The target is an HTH merR-type domain-containing protein from Corynebacterium.

Target sequence: MKISEVAAAAGCSVRSVRHLHESGAVAEPARTSGNYREYSINDLAAVVRARALIDAGVPIADVATEDTAAVVERALAQLDGRIAHLQQQRKRLAMLAANPSGAPEDIRQALRGVFTDPQALQRELDAWDLMALTGVATAATWDQLRANLNDPECITAARAAGQLWEDLGEMRPRNCQVAETASRFRELLPHGLLRGVLSTLQAGDVPLSVHDVPTRGAQRVVLQALAEGFDG

Starting binder: MKKKEKAKKILDEFEKSMKKALKKAKKKGDKELAFEIFMLFIYALLQVARENGMELSEVIKYFRRYLSVFKSVMS

Structure prediction before any mutation:
Amino acid sequence: MKISEVAAAAGCSVRSVRHLHESGAVAEPARTSGNYREYSINDLAAVVRARALIDAGVPIADVATEDTAAVVERALAQLDGRIAHLQQQRKRLAMLAANPSGAPEDIRQALRGVFTDPQALQRELDAWDLMALTGVATAATWDQLRANLNDPECITAARAAGQLWEDLGEMRPRNCQVAETASRFRELLPHGLLRGVLSTLQAGDVPLSVHDVPTRGAQRVVLQALAEGFDG
Amino acid sequence: MKKKEKAKKILDEFEKSMKKALKKAKKKGDKELAFEIFMLFIYALLQVARENGMELSEVIKYFRRYLSVFKSVMS
Repeated sequence: MKISEVAAAAGCSVRSVRHLHESGAVAEPARTSGNYREYSINDLAAVVRARALIDAGVPIADVATEDTAAVVERALAQLDGRIAHLQQQRKRLAMLAANPSGAPEDIRQALRGVFTDPQALQRELDAWDLMALTGVATAATWDQLRANLNDPECITAARAAGQLWEDLGEMRPRNCQVAETASRFRELLPHGLLRGVLSTLQAGDVPLSVHDVPTRGAQRVVLQALAEGFDG
Repeated sequence: MKKKEKAKKILDEFEKSMKKALKKAKKKGDKELAFEIFMLFIYALLQVARENGMELSEVIKYFRRYLSVFKSVMS
């Protein structure tokens, strides 16, 4: 076979085949007595294999240096990494469609109705905005919070727990009332805003990159929530 | 004295305390208590971060550390 026939059979350009030879990824066949290079079926198979590895993201320098099993294993691992990255991007887009500015506005408004203490309210808003930004909160999470925020028992328990938490914050650690206050607080927790929330959270690893939070949409809400921390 | 260095030291101590409390909740088989403990430490993280003007990137870093501890204990 001539180089043009090999390129056509491998689904690439003649320049691509020459590049494989120039890089050392594929051995160049010997010249014939007619002073042209003749490719065997084995030479074609080497070109096809090299192109498949390079198209899968294997560095050209690695194609010639190791046995096929080791190169294929590394190529599969690189593909798995690319798939995970694309899945992460897809999850971020789904989050933006569901939570364009952090926690849903109806949830934020309902929380303002429950918590009158400004510090307690801000803690709740910040926590749920962070849960939204990181993708830990799902659509089911927001549905469960809506159910809890419409349940007078949950609201009563959430307010009582919030007050006991503030009381603990004013106590010295060795205060004799700490144990009783903590016991009351613990008794209220299952009945508050977190009721049924655990099972709604995103399973597995959270896809959010630490490499910069974007300065659009969700960043505006998070920056607004954190702006008061910058004032000291 | 650097506020942000003091805040990071506090958050490192919180992480250790949270891990101990989560392990106790796991021994009791009380997954809801473990989640509630996690959320309490997230509230504490956010309060410290706000009071000390921590950058958002540092807040997310600590949130991921606390989340990793929680998921490890719950596995």

Every structure and every change in binding described here is a computed prediction, not a measurement.

Q: E32, in the binder's second helix, rests against the target's L198. What happens when E32I offers that leucine a hydrophobic partner?

A: Predicted binding is reduced, and the starting sequence remains the working design. I32 only grazes L198, and the binder shifts so that its L56 leaves the target's L226. The shorter, branched isoleucine may lack the reach to pack here.

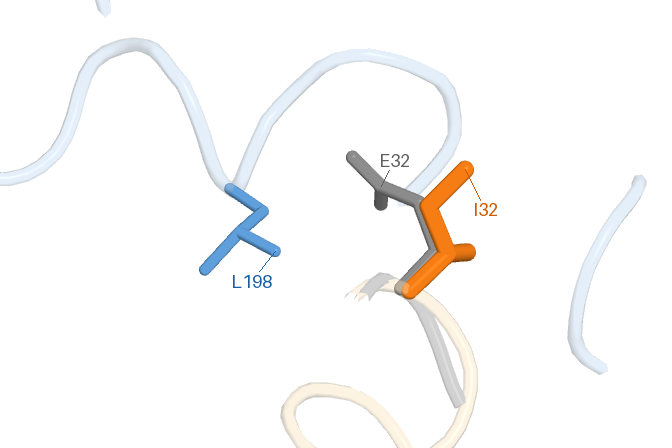
E32I beside the target's L198, with the old side chain in gray, the new one in orange and the target in blue. Here and below, any dashes link polar atoms that lie close in one sampled model; the text goes by what most predictions agree on, which may be fewer bonds.

Q: The binder's F35 sits among the target's L194, V197, L198 and L201, while its R50 touches the target's Q122 and forms a salt bridge with D126. How does F35Y/R50I fare?

A: Predicted affinity decreases sharply, and the variant is dropped. The model cannot place it reliably, so there are no new contacts to read. Burying a hydroxyl among hydrophobic residues could be costly, as could setting isoleucine beside an aspartate, but the two effects cannot be separated.

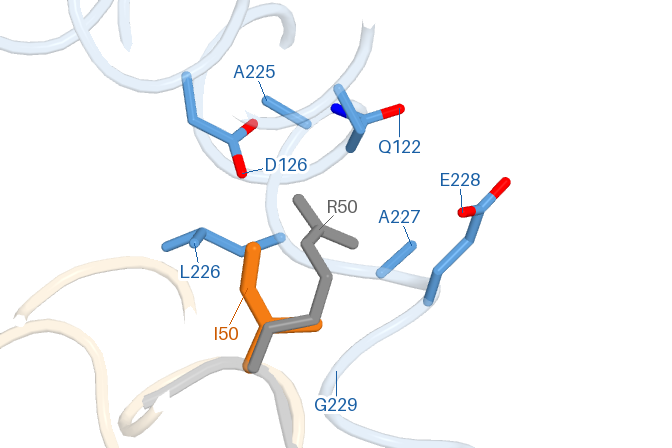
R50I, overlaid on the earlier pose, near the target's Q122, D126 and A225 to G229.

Q: In the binder's third helix, L67 brushes the target's V136 and V206, and K71 hydrogen-bonds to the target's backbone at G204. What does L67W/K71R do?

A: Predicted binding is greatly improved, and this becomes the working design. W67 packs against the target's V136 and L201 and hydrogen-bonds to the G204 backbone, while R71 only skims A203 to D205. The binder moves, bringing its R64 onto the target's V206 and its L56 off L226. Tryptophan plausibly fills space that leucine leaves open, and its ring can donate a hydrogen bond, though this variant alone cannot divide the credit.

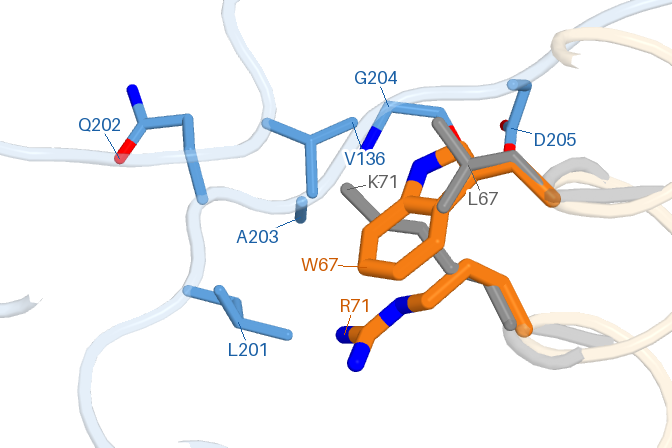
L67W/K71R with the target's V136 and L201 to D205.

Q: The binder's Y43 lies against the target's R123, E124 and A127, with a hydrogen bond to E124. What follows from Y43Q?

A: Predicted binding is essentially unchanged, so Y43 stays. Q43 keeps the hydrogen bond and the R123 contact, and a shift in pose trades contacts elsewhere. A polar link to E124 may matter more here than an aromatic ring.

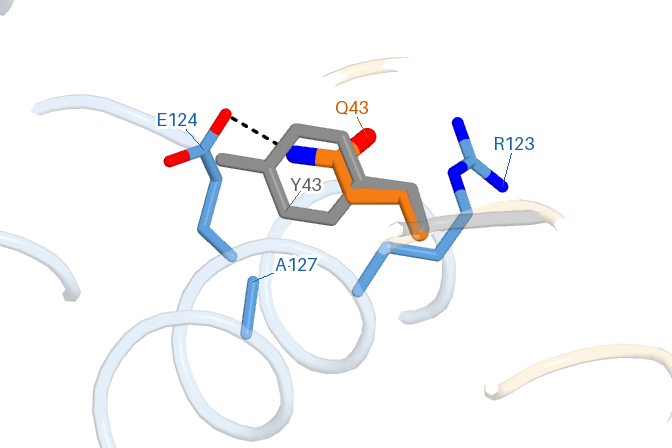
Y43Q beside the target's R123, E124 and A127.

Q: F63, in the binder's third helix, meets the target's L130, M131, T134 and V136. How does the complex respond to F63V?

A: The mutation is predicted to destabilize it severely and is not kept. V63 reaches only L130 and T134. Although the shifted binder brings its F38 onto the target's M131 and its M39 onto W128, valine seems too small for the space the ring fills.

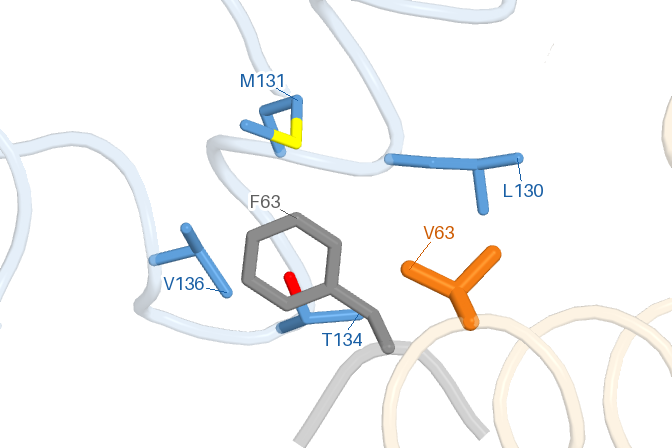
F63V among the target's L130, M131, T134 and V136.

Q: The binder's R50 still touches the target's Q122 and pairs with D126, and its R71 lightly contacts the target's A203 to D205. What about R50L/R71K?

A: By the model, this variant is far less likely to bind, and it is discarded. No dependable pose emerges. Since R71K is conservative and restores the starting residue, suspicion falls on a hydrophobic side chain at position 50, a feature shared with F35Y/R50I. Neither variant isolates it.

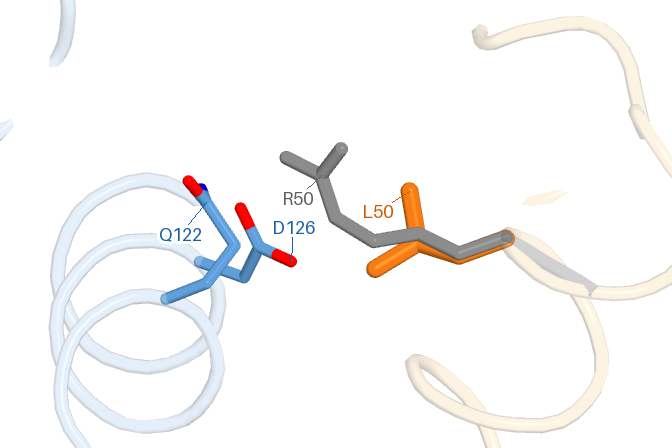
R50L, overlaid on the earlier pose, with the target's Q122 and D126.

Q: The binder's W67 covers the target's V136 and L201 and bonds to the G204 backbone. What is the effect of W67M?

A: Predicted affinity decreases, so tryptophan stays. M67 contacts the target's V136 and V206 but loses L201 and the hydrogen bond. In the shifted pose, the binder's F63 gains V206 and its R71 bonds to the target's Q202 backbone, without making up the loss. This single mutation shows that W67 itself contributes, probably through both its broad ring and its NH group.

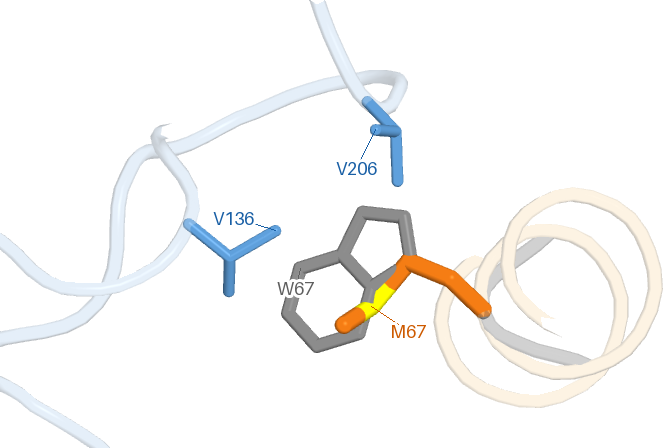
W67M next to the target's V136 and V206.

Q: The binder's E51 has no consistent partner on the target, and its I60 just reaches the target's L130. Where does E51R/I60E lead?

A: Predicted binding is strongly reduced, and neither mutation is kept. R51 presses against the target's R216, while E60 sits at the edge of the target's L130, L133 and T134. The binder moves, and its M39 loses the target's M131. Repulsion between the arginines and a carboxylate beside a largely nonpolar surface are both plausible causes.

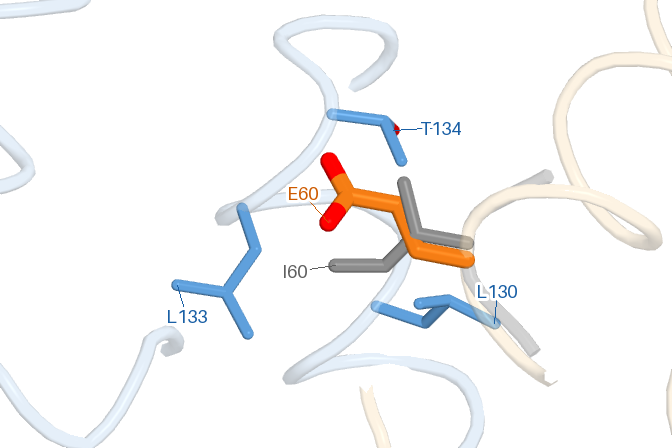
I60E near the target's L130, L133 and T134.

Q: The binder's E36 lies on the target's L189, P190 and L194, and its Y43 still contacts the target's R123, E124 and A127. What comes of E36A/Y43K?

A: Predicted affinity increases, and both mutations join the working design. A36 touches L189, while K43 forms a salt bridge with E124 and rests on A127. As the pose adjusts, the binder's L33, F35 and F63 gain the target's R186, M131 and V206, respectively. The benefit may come from removing a charge from a hydrophobic patch, from the new ion pair, or from both.

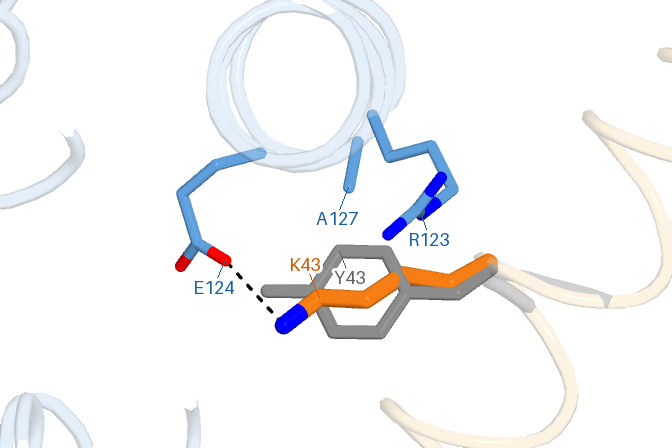
Y43K with the target's R123, E124 and A127.

Q: The binder's L33 leans on the target's R186, and its A49 makes no lasting contact. How does L33R/A49G compare?

A: Predicted binding is about the same, and the working design stands. R33 hydrogen-bonds to the R186 backbone and meets the target's P190, while G49 faintly touches the target's F230. One set of contacts apparently substitutes for another.

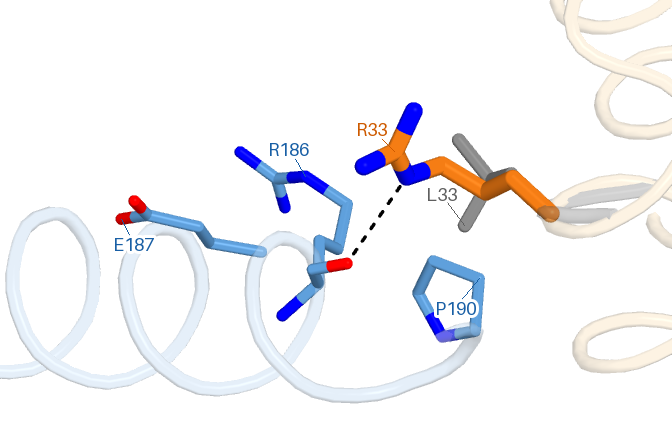
L33R beside the target's R186, E187 and P190.

Q: M39, in the binder's second helix, nestles against the target's W128, M131 and L194. What does the model make of M39F?

A: The mutation is predicted to stabilize the complex and is carried forward. F39 packs against the target's A127, W128 and L194. The binder's K43 and Q47 gain the target's R123, although its F63 loses V206. A rigid aromatic ring probably fills this hydrophobic site better than flexible methionine.

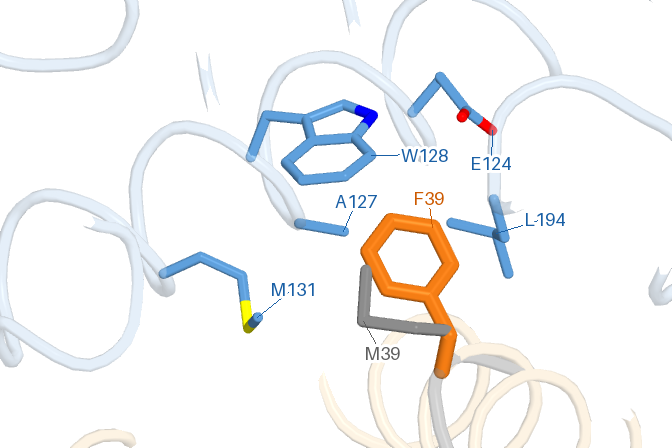
M39F among the target's E124, A127, W128, M131 and L194.

Q: Neither K9 in the binder's first helix nor Y62 in its third has a regular contact with the target. What does K9R/Y62N bring?

A: Predicted affinity hardly moves, and the pair is left behind. Neither new residue engages the target. A shift lets the binder's R50 touch the target's G229 and bond to its backbone, with no evident benefit.

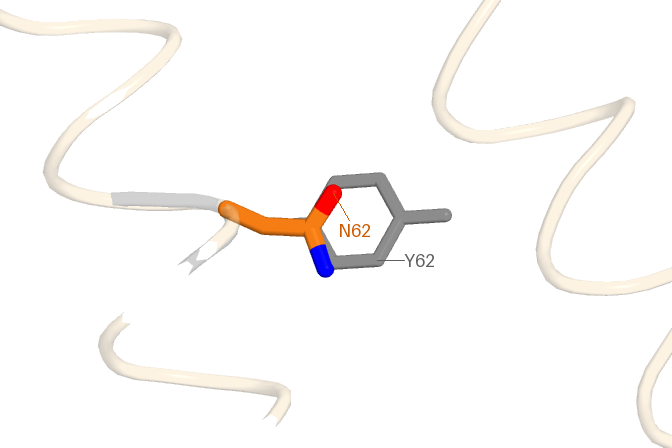
Y62N, with no target residue close enough to draw.

Q: The binder's F39 now contacts the target's A127, W128 and L194, and its S68 grazes the target's V206. What happens with F39K/S68V?

A: Predicted binding is greatly reduced, so F39 and S68 remain. K39 forms a salt bridge with the target's E124 and lies among A127, W128, M131 and L194, while V68 has no persistent contact. The cost of stripping water from lysine in such nonpolar surroundings likely outweighs the ion pair, though S68V may share the blame.

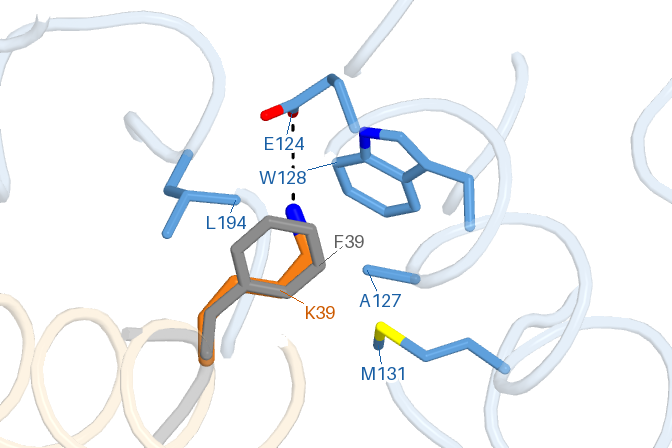
F39K with the target's E124, A127, W128, M131 and L194.

Q: The binder's L46 rests on the target's D126, A127 and L130, and its R71 now touches the target's G204 and forms a salt bridge with D205. How does L46G/R71E turn out?

A: Predicted binding is roughly unchanged, and the variant is not adopted. G46 scarcely reaches D126, E71 hydrogen-bonds to the G204 backbone, and the repositioned binder brings its V59 onto L130. These contacts may compensate, or the lost ones may be worth little.

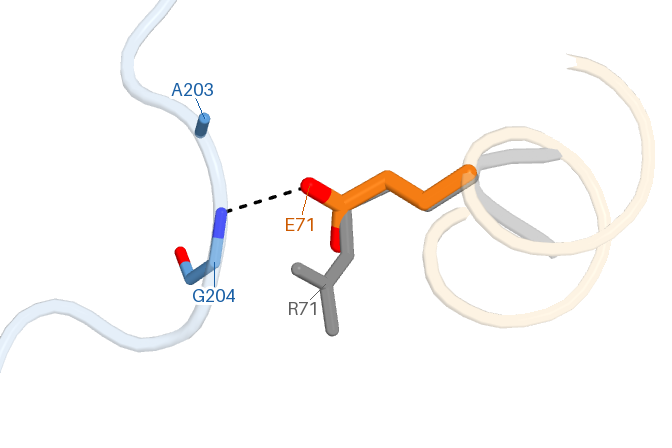
R71E beside the target's A203 and G204.

Q: With the binder's L46 still on the target's D126, A127 and L130, what does L46P do within the second helix?

A: By the model, the variant is about as likely to bind, and leucine is retained. P46 contacts the target's D126, L130 and F230. The binder shifts, its V59 gaining L130 and its Q47 losing R123. Proline usually strains a helix, and the contacts do not fully explain why it is tolerated here.

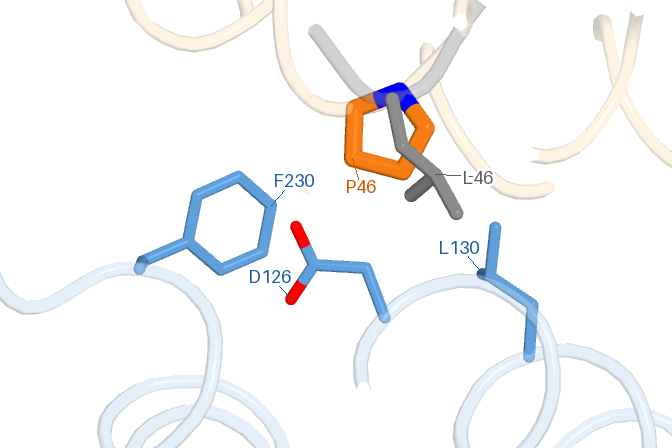
L46P near the target's D126, L130 and F230.

Q: The binder's Y62 has no stable contact with the target. What if Y62F removes its hydroxyl?

A: Predicted affinity stays about level, and Y62 is kept. F62 finds no partner either, which, together with the earlier asparagine, suggests that the interface asks little of this position.

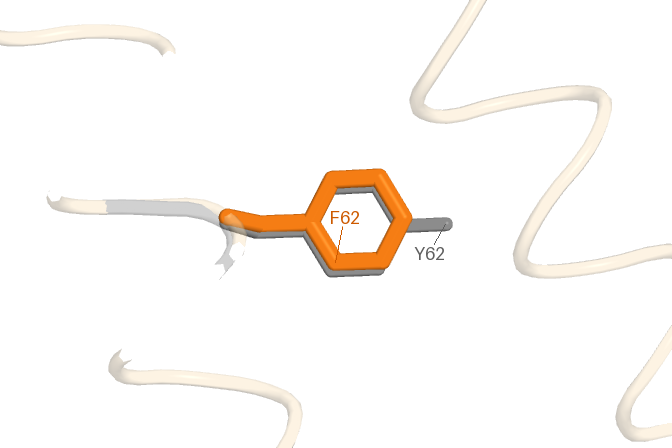
Y62F, with no target residue near enough to show.

Q: E5, in the binder's first helix, makes no sustained contact with the target. What is the result of E5L?

A: Predicted binding is effectively unchanged, and E5 stays. The pose shifts, but L5 still does not engage the target, so its hydrophobic surface presumably adds nothing to the interface.

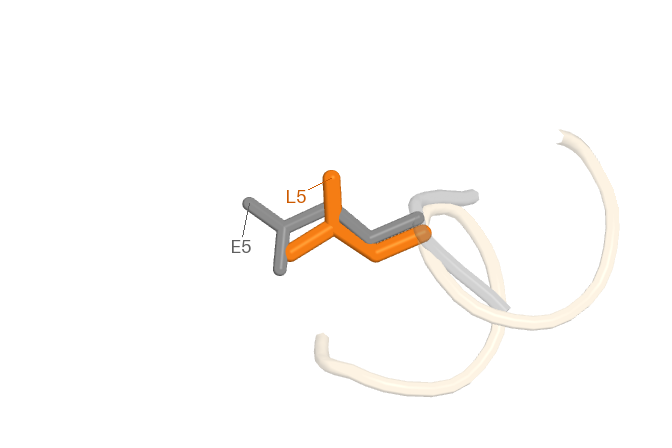
E5L, with no target residue within drawing range.

Q: The binder's R50 continues to touch the target's Q122 and form a salt bridge with D126. How does R50Q fare?

A: Predicted affinity is much the same, and the working design keeps R50. The binder shifts, and Q50 holds no regular contact. The salt bridge therefore looks dispensable, at least in this design. The earlier losses with isoleucine and leucine may reflect their hydrophobicity, their companion mutations or the different designs that carry them.

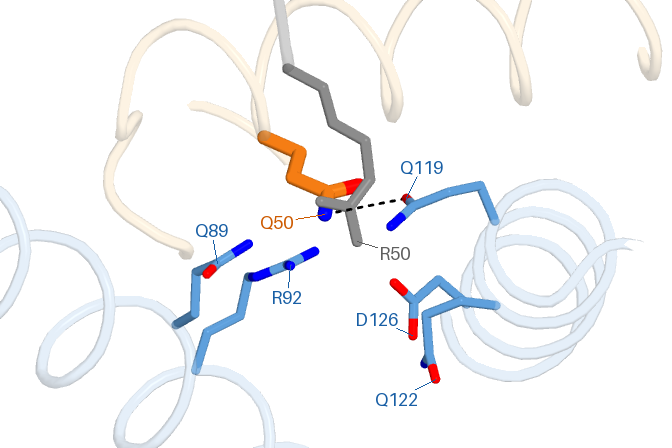
R50Q with the target's Q89, R92, Q119, Q122 and D126.

The best design overall carries E36A/M39F/Y43K/L67W/K71R. Its interface is modelled with confidence, and its predicted binding is greatly improved over the start.

Final binder: MKKKEKAKKILDEFEKSMKKALKKAKKKGDKELAFAIFFLFIKALLQVARENGMELSEVIKYFRRYWSVFRSVMS

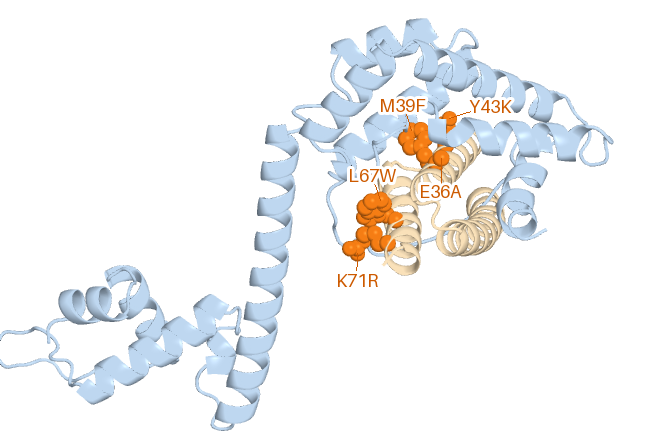
The final complex, with the target in pale blue, the binder in pale orange and the side chains of E36A/M39F/Y43K/L67W/K71R as orange spheres.

The predictions favor a binder whose second and third helices lay large aromatic side chains on the target's hydrophobic surface. The binder's F39 belongs against the target's A127, W128 and L194, its F63 against L130, M131, T134 and V136, and its W67 against V136, L201 and V206, with a hydrogen bond to the G204 backbone. Single mutations support all three. The binder's F35, L40 and F70 extend this packing, though none is tested alone.

Around that core, the model favors a small nonpolar residue at binder position 36 together with a lysine at 43 that pairs with the target's E124. Binder positions 33, 46 and 71 appear permissive, and 5, 9 and 62 seem to matter little. Position 50 is safest kept polar, but need not be charged.

The predictions argue against smaller side chains at binder positions 63 and 67, and against isoleucine at 32. Less certainly, because the mutations come in pairs, they also argue against a charge at 39 or 60, a hydroxyl on the ring at 35, and a positive residue at 51 facing the target's R216.